Designing a minibinder against a transcriptional regulator from Actinomycetes

The target was an Actinomycetes transcriptional regulator with this sequence: MLLNLEQQTEGRGVGAVRLGVPVHSRRCVLRQQIGAFIEHRLGDPELTPAAIAEAHHISVRYLYQVFDTHQMTVAAWIRHCRLEHCHRDLADPRLRTRSIRAIASRWGFSDAAHFSRAFRAAYGMSPSDHRQLALGHG

The starting design was a 64-residue minibinder: MTKEQVIANFRRSVEEAFDEFERKMKKAGSSESKRKAFKDLMDDLNFHAFVFSRQMSAALAAEQ

Co-folded model of the target and the binder:
């Protein structure tokens, strides 16, 4: 189940003058802030749930509650985001001369074997095969 | 992916996650490193289950 960060703004305009946010908005705002924090730091291999919790002055337990229910764990979400960027970069003709290792490293994967396994788990084929399918035809 | 490929991908991924967990447990010298190895395994399995669900749903829809 994908983590859905579109959230739970109540969607009520009536009780909210202008851009007012409903009573549940604190958790929704925090989720969006954390999502942006993660997105901007995907290339940092030290991006961990503990580091995120510290940066937002919350417990790791509460961080997981923000992502709880039918959603991925924070660690799985980070992995998903990193892999999505790699998947996109590998299919980008402007980056065809970049090594697979360089693309993986850019998005926070420090171990090439680990990256290859995670990528294949997510997409069913190796990074090399994906690139060849995406770029190999005119 | 076919249903068969989705299942095979999931089984392989889970096996690799347990293999890595076992390697980490053999090398672990502290309770902290053992707990981290177990947490890493749980994160891996959570991710693989999510991927399996998406891929299987897509495979079943494609057979319409």
């Amino acid at each position: 189940m994908l983590l859905n960060l579109e959230q739970q703004t109540e969607g009520r305009g009536v009780g909210a003058v202008r851009l007012g946010v409903p009573v549940h908005s604190r958790r929704c705002v925090l989720r969006q802030q954390i999502g942006a924090f993660i997105e901007h730091r995907l290339g940092d291999p030290e991006l961990t749930p503990a580091a995120i919790a510290e940066a937002h002055h919350i417990s790791v337990r509460y961080l997981y509650q923000v992502f709880d229910t039918h959603q991925m764990t924070v660690a799985a979400w980070i992995r998903h985001c990193r892999l999505e960027h790699c998947h996109r970069d590998l299919a980008d003709p402007r980056l065809r001369t970049r090594s697979i290792r360089a693309i993986a490293s850019r998005w926070g994967f420090s171990d090439a074997a680990h990256f290859s396994r995670a990528f294949r788990a997510a997409y069913g084929m190796s990074p090399s095969d994906h690139r060849q399918l995406a770029l190999g035809h005119g | 992916m076919t249903k068969e490929q989705v299942i095979a991908n999931f089984r392989r991924s889970v096996e690799e996650a347990f293999d890595e967990f076992e390697r980490k447990m053999k090398k672990a010298g502290s309770s902290e490193s053992k707990r981290k190895a177990f947490k890493d395994l749980m994160d891996d399995l959570n991710f693989h289950a999510f991927v399996f669900s998406r891929q299987m749903s897509a495979a079943l829809a494609a057979e319409q």

Every structure and every effect on binding described here came from computation rather than experiment.

Variant 1 made the swap K39->M in the binder's second helix and gave a large predicted gain over the starting design. The lysine had no lasting contact with the target, whereas methionine packed against target Y64, a flexible nonpolar chain being a natural partner for an aromatic ring. Nearby, binder D43 gained hydrogen bonds to target Y64 and T73, and binder N46 gained one to the backbone of target Q71, although binder R12 stopped resting on target R120. The swap probably helped settle this whole patch, and the variant became the baseline.

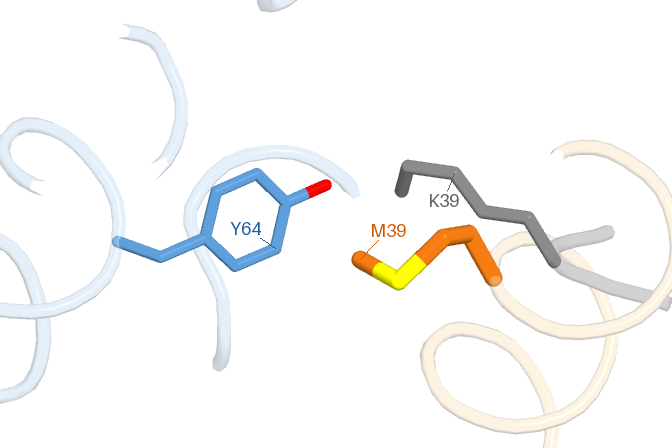
The K39->M swap beside target Y64, with the old side chain in gray, the new one in orange and the target in blue. In every panel, a dashed line is a polar contact in that particular model; the discussion ignores those that don't recur across predictions.

Variant 2 combined M1->L, at the binder's N-terminus, with S13->F in the first helix. The result was a large predicted loss. Serine had only grazed target A121, and phenylalanine lay against both R120 and A121. However, position 1 lost its packing on target G124, and binder N9 lost its hydrogen bond to the backbone of target A121. The bulky ring may have displaced that bond, but neither swap was tested alone, and neither was kept.

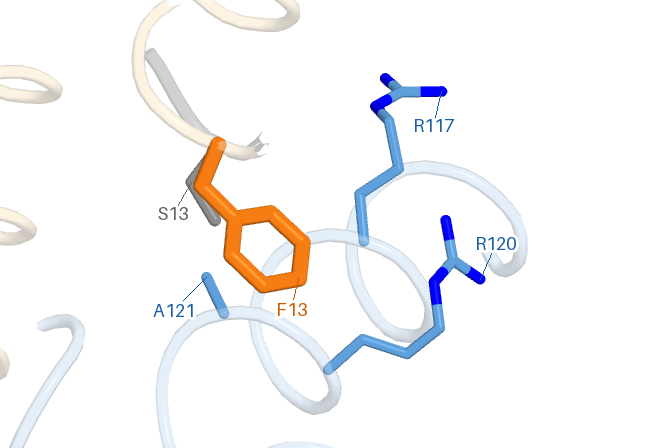
The S13->F swap with target R117, R120 and A121.

Variant 3, H48->Y in the second helix, brought a predicted loss. Histidine had brushed target R79 and A121; tyrosine packed on A121, and binder R12 regained its contact with target R120. Meanwhile binder M39 left target Y64, and binder D43 lost both hydrogen bonds. Packing in one place had apparently been bought with more valuable contacts in another, and the baseline stood.

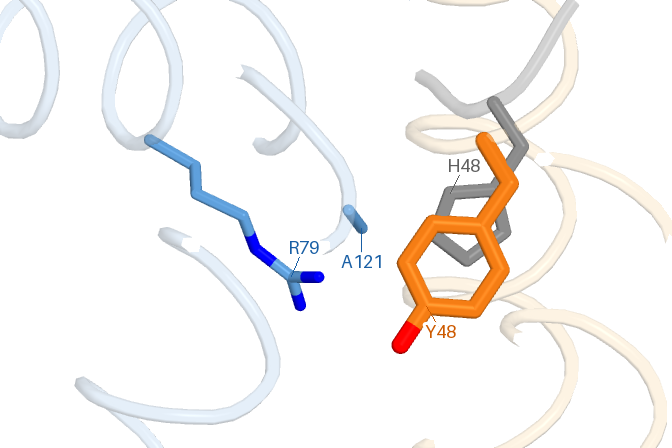
The H48->Y swap near target R79 and A121.

Variant 4 paired V51->N with Q55->N, both in the second helix, for a predicted gain. Binder N51 packed on target A122 as valine had, and binder N55 kept the hydrogen bond to that residue's backbone with a shorter amide side chain. Binder F47 lost its packing on target A76 and A122. These contacts did not explain the gain, and the credit could not be divided between the swaps. Both joined M39 in the new baseline.

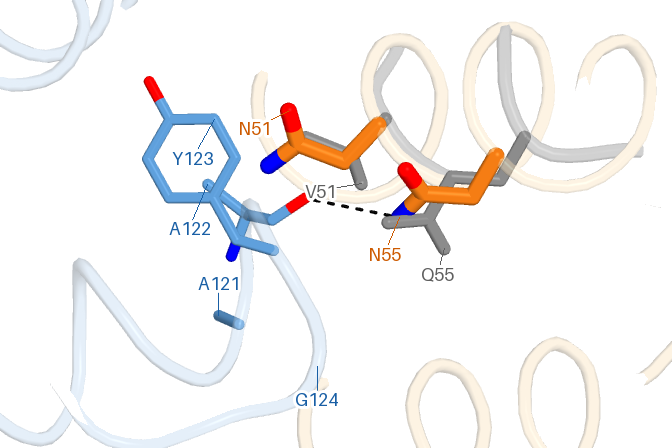
The V51->N and Q55->N swaps with target A121, A122, Y123 and G124.

Variant 5 carried D43->L and F47->S, both in the second helix, and a large predicted loss followed. In the baseline, the aspartate hydrogen-bonded to target Y64 and T73 and packed on A75, while the phenylalanine lay against target R79 and L83. The variant could not be placed reliably on the target, so its contacts were unknown. Removing a polar anchor and an aromatic ring together may have left too little to hold it in position. The pair was dropped.

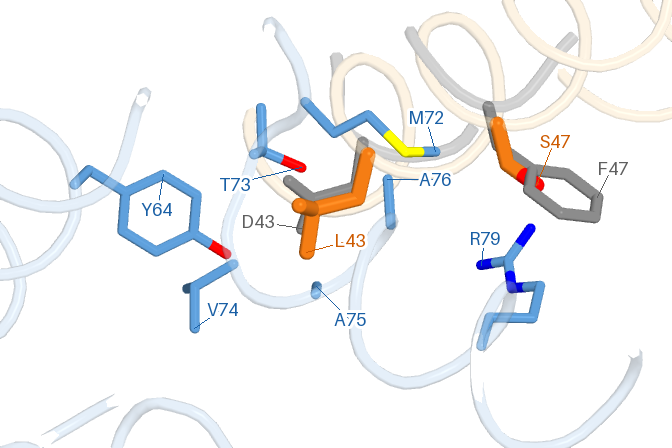
The D43->L and F47->S swaps, laid onto the baseline's pose, near target Y64, T73, A75 and R79.

Variant 6 joined the reversal M39->K to N46->E in the second helix, at a large predicted loss. Lysine hydrogen-bonded to target Y64 in place of methionine's packing, and binder D43 lost its own bond to that tyrosine. Binder N46 had bonded to the backbones of target Q71 and T73 and packed on M72 and T73; glutamate retained only the T73 bond. Either swap could have contributed, and the baseline was unchanged.

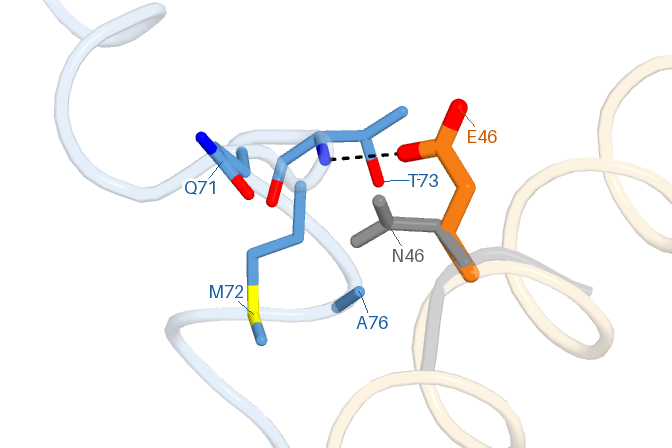
The N46->E swap with target Q71, M72, T73 and A76.

Variant 7 introduced T2->N, in the binder's opening loop, together with D43->L. It showed a large predicted loss and was set aside. Position 2 made no stable target contact with either side chain. Leucine at 43 gave up the bonds to target Y64 and T73 and the packing on A75, which made it the likelier cause.

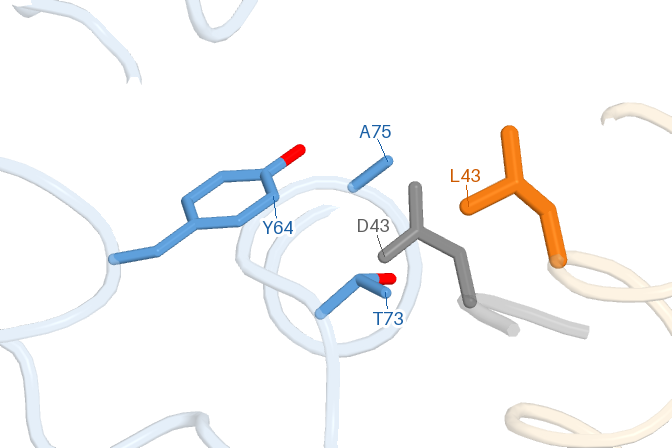
The D43->L swap beside target Y64, T73 and A75.

Variant 8 tested F47->S alone, and predicted binding was about unchanged. The ring's packing on target R79 and L83 gave way to a serine that only skimmed target A76 and R79. A large side chain in the interface was thus more dispensable than its contacts suggested, at least with its neighbours intact. The baseline kept F47.

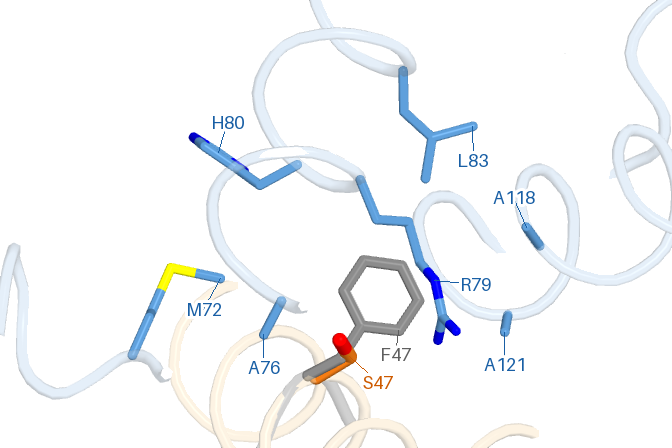
The F47->S swap among target residues including A76, R79, H80 and L83.

Variant 9 isolated N46->E and produced a large predicted loss. Glutamate held the bond to the backbone of target T73 but lost the Q71 bond and the packing on M72 and T73. New packing of binder N51 on target A121 did not compensate. Asparagine's amide can both donate and accept hydrogen bonds, while the longer, charged glutamate side chain can only accept, so it probably fitted this target loop less well. N46 stayed.

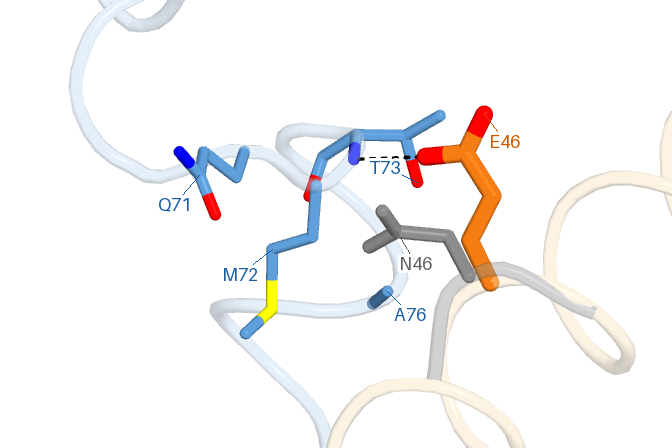
The N46->E swap facing target Q71, M72, T73 and A76.

Variant 10 placed E20->V in the first helix, with no appreciable change in predicted binding. Neither side chain had a persistent partner on the target, consistent with a position outside the interface. The swap was not carried forward.

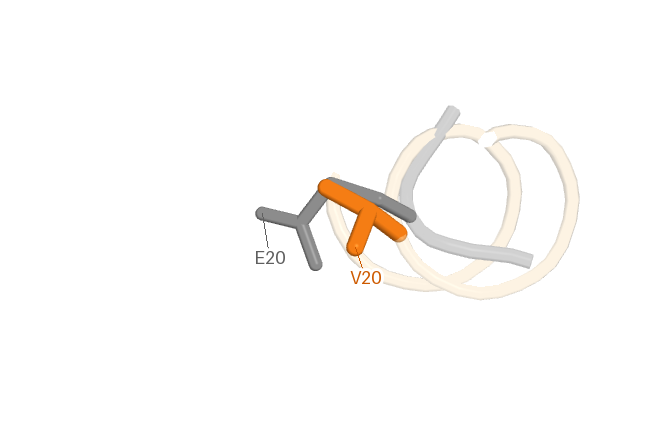
The E20->V swap, with no target residue near enough to draw.

Variant 11 put D43->L together with H48->Y, and the outcome was a predicted loss. Leucine packed on target A75 and R79 but could not hydrogen-bond to Y64 or T73, and binder N46 lost its packing on target T73. Binder Y48 and N51 both settled against target A121. The added packing seemed a poor substitute for the polar contacts, and the baseline remained.

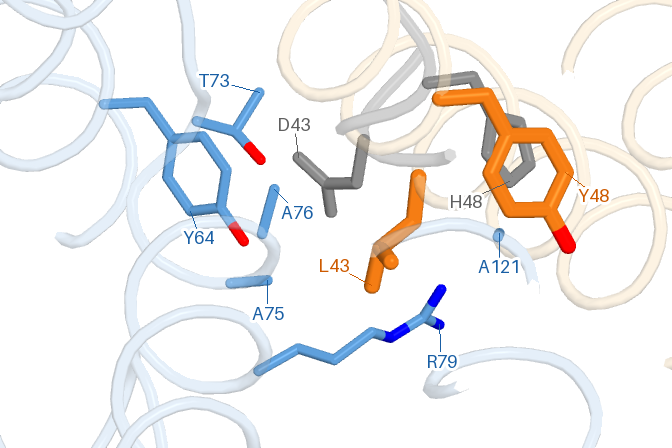
The D43->L and H48->Y swaps with target Y64, T73, A75, R79 and A121.

Variant 12 made D43->L by itself, giving a large predicted loss. Leucine still packed on target A75, so the missing hydrogen bonds to the hydroxyls of target Y64 and T73 were the likely cause. Leucine branches much as aspartate does, but has no oxygens to accept those bonds. The swap was rejected.

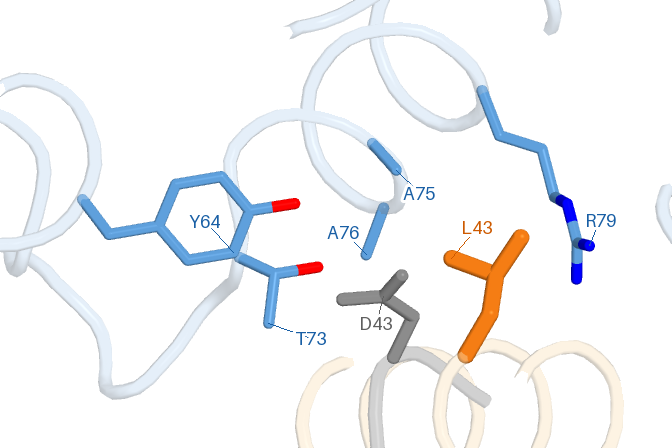
The D43->L swap near target Y64, T73, A75, A76 and R79.

Variant 13, D43->E, registered a predicted loss. Glutamate preserved the negative charge and the packing on target A75, yet both hydrogen bonds vanished, as did the packing of binder N46 on target T73. One extra methylene probably put the carboxylate out of register with its partners. Charge alone appeared insufficient, and D43 was retained.

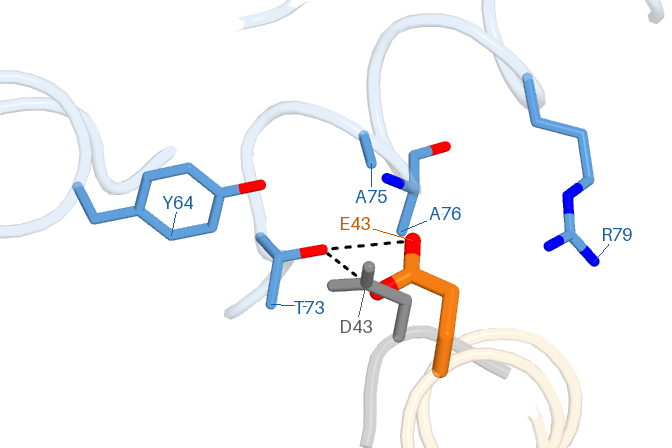
The D43->E swap with target Y64, T73, A75, A76 and R79.

Variant 14 combined N46->E and H48->Y for a predicted loss. Glutamate bonded to and packed on target T73 but lost Q71 and M72, and binder D43 lost its hold on target Y64, T73 and A75. In return, binder Y48 and N51 packed on target A121, binder E16 formed a salt bridge with target R120, and binder D44 hydrogen-bonded to target H114. These additions may explain why the loss was milder than with N46->E alone. H48->Y had similarly softened D43->L despite being unfavorable on an earlier baseline, a sign that swaps need not add up simply. Neither swap was kept.

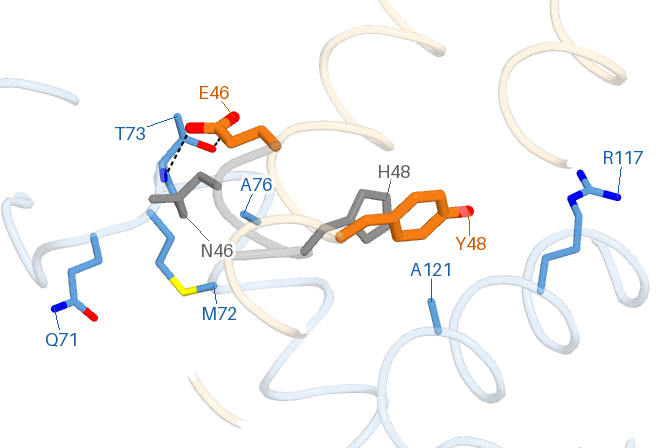
The N46->E and H48->Y swaps with target Q71, M72, T73, R117 and A121.

Variant 15 tried F47->Y and left predicted binding about level. Tyrosine kept the packing on target R79 and L83, extended it to M72, A76 and H80, and hydrogen-bonded to H80. The richer contacts brought no evident benefit, just as serine's sparse ones had brought no evident cost. F47 stayed in the baseline.

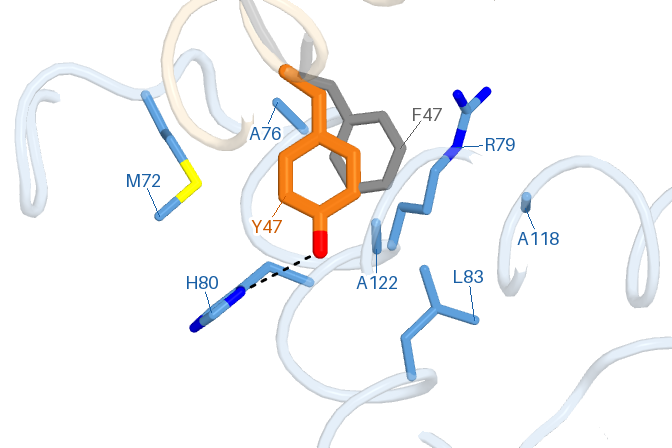
The F47->Y swap among target M72, A76, R79, H80 and L83.

Variant 16 made two swaps in the first helix, E4->A and E20->V, and was essentially neutral for predicted binding. Neither position engaged the target steadily before or after, so these two negative charges seemed to matter little to the interface. The baseline did not change.

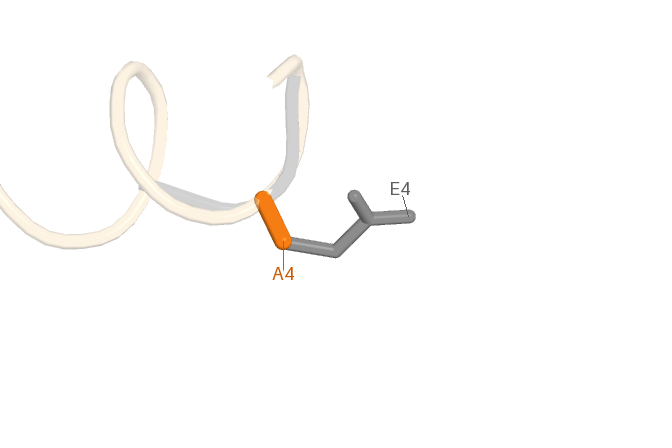
The E4->A swap, with no target residue close enough to appear.

Variant 17 coupled M39->K with F47->S and suffered a large predicted loss. The baseline side chains had packed on target Y64 and on R79 and L83, respectively; for the variant, no dependable bound arrangement emerged. Since F47->S alone had been neutral and K39->M strongly favorable, losing methionine was the likelier cause. Still, both variants that could not be placed carried S47, so the ring may have mattered once another anchor was gone. The pair was discarded.

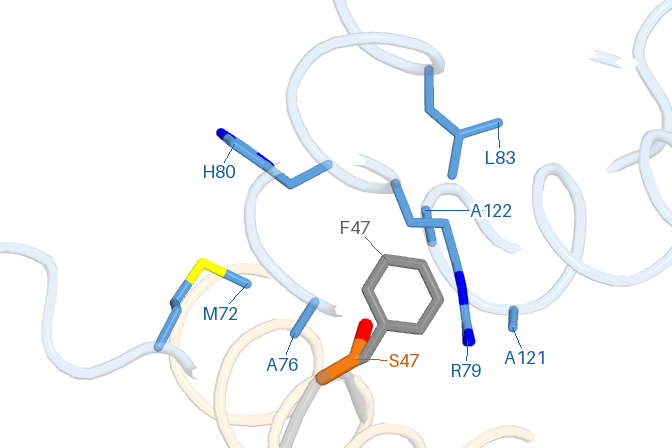
The F47->S swap, laid onto the baseline's pose, near target M72, A76, R79, H80 and L83.

Variant 18 carried N46->V and N51->T in the second helix, resulting in a predicted loss. Threonine packed on target A122 as asparagine had. Valine kept the packing on target M72 and T73, but its nonpolar side chain could not bond to the backbones of Q71 and T73. That pointed to position 46, although the swaps were not separated. Neither was adopted.

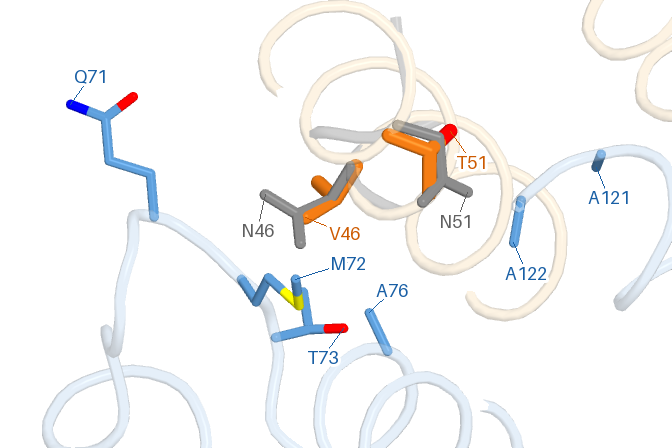
The N46->V and N51->T swaps with target Q71, M72, T73, A121 and A122.

The best design overall was variant 4, which carried K39->M, V51->N and Q55->N and showed a large predicted gain over the start. Its sequence was: MTKEQVIANFRRSVEEAFDEFERKMKKAGSSESKRKAFMDLMDDLNFHAFNFSRNMSAALAAEQ

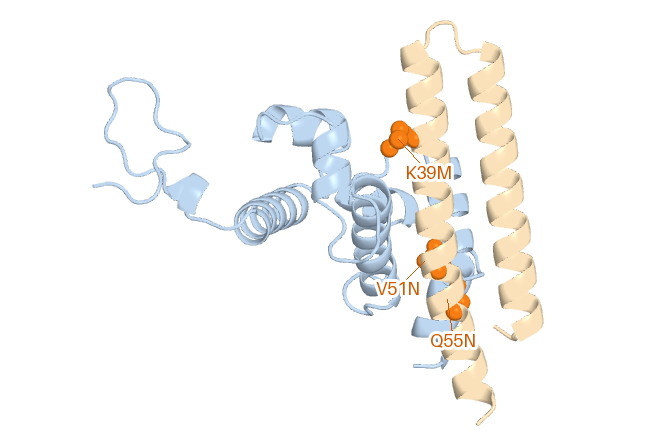
The final complex, with the target in pale blue, the binder in pale orange and the side chains changed by K39->M, V51->N and Q55->N as orange spheres.

The predictions favored a binder whose second helix matched target Y64 and the Q71 to T73 loop closely. That meant a nonpolar methionine at binder position 39 against target Y64, a short aspartate at 43 accepting hydrogen bonds from target Y64 and T73, and a neutral asparagine at 46 bonding to the loop's backbone. Asparagines at binder positions 51 and 55, beside target A122, were favored as a pair. Binder position 47 tolerated serine or tyrosine as single swaps, though a ring looked the safer choice, and positions 4 and 20 were indifferent to the swaps tried. The final model also held salt bridges from binder D44 and R54 to target R79 and E84, packing of binder F50 on target M72 and H80, and a bond from binder N9 to the backbone of target A121, none of them tested directly.

The predictions disfavored lysine at binder position 39, leucine or glutamate at 43, and glutamate or probably valine at 46. They also argued for caution with larger rings facing target A121, at binder position 48 and possibly 13, where added packing came with lost hydrogen bonds elsewhere. On this target, they favored preserving well-placed polar side chains over adding bulk.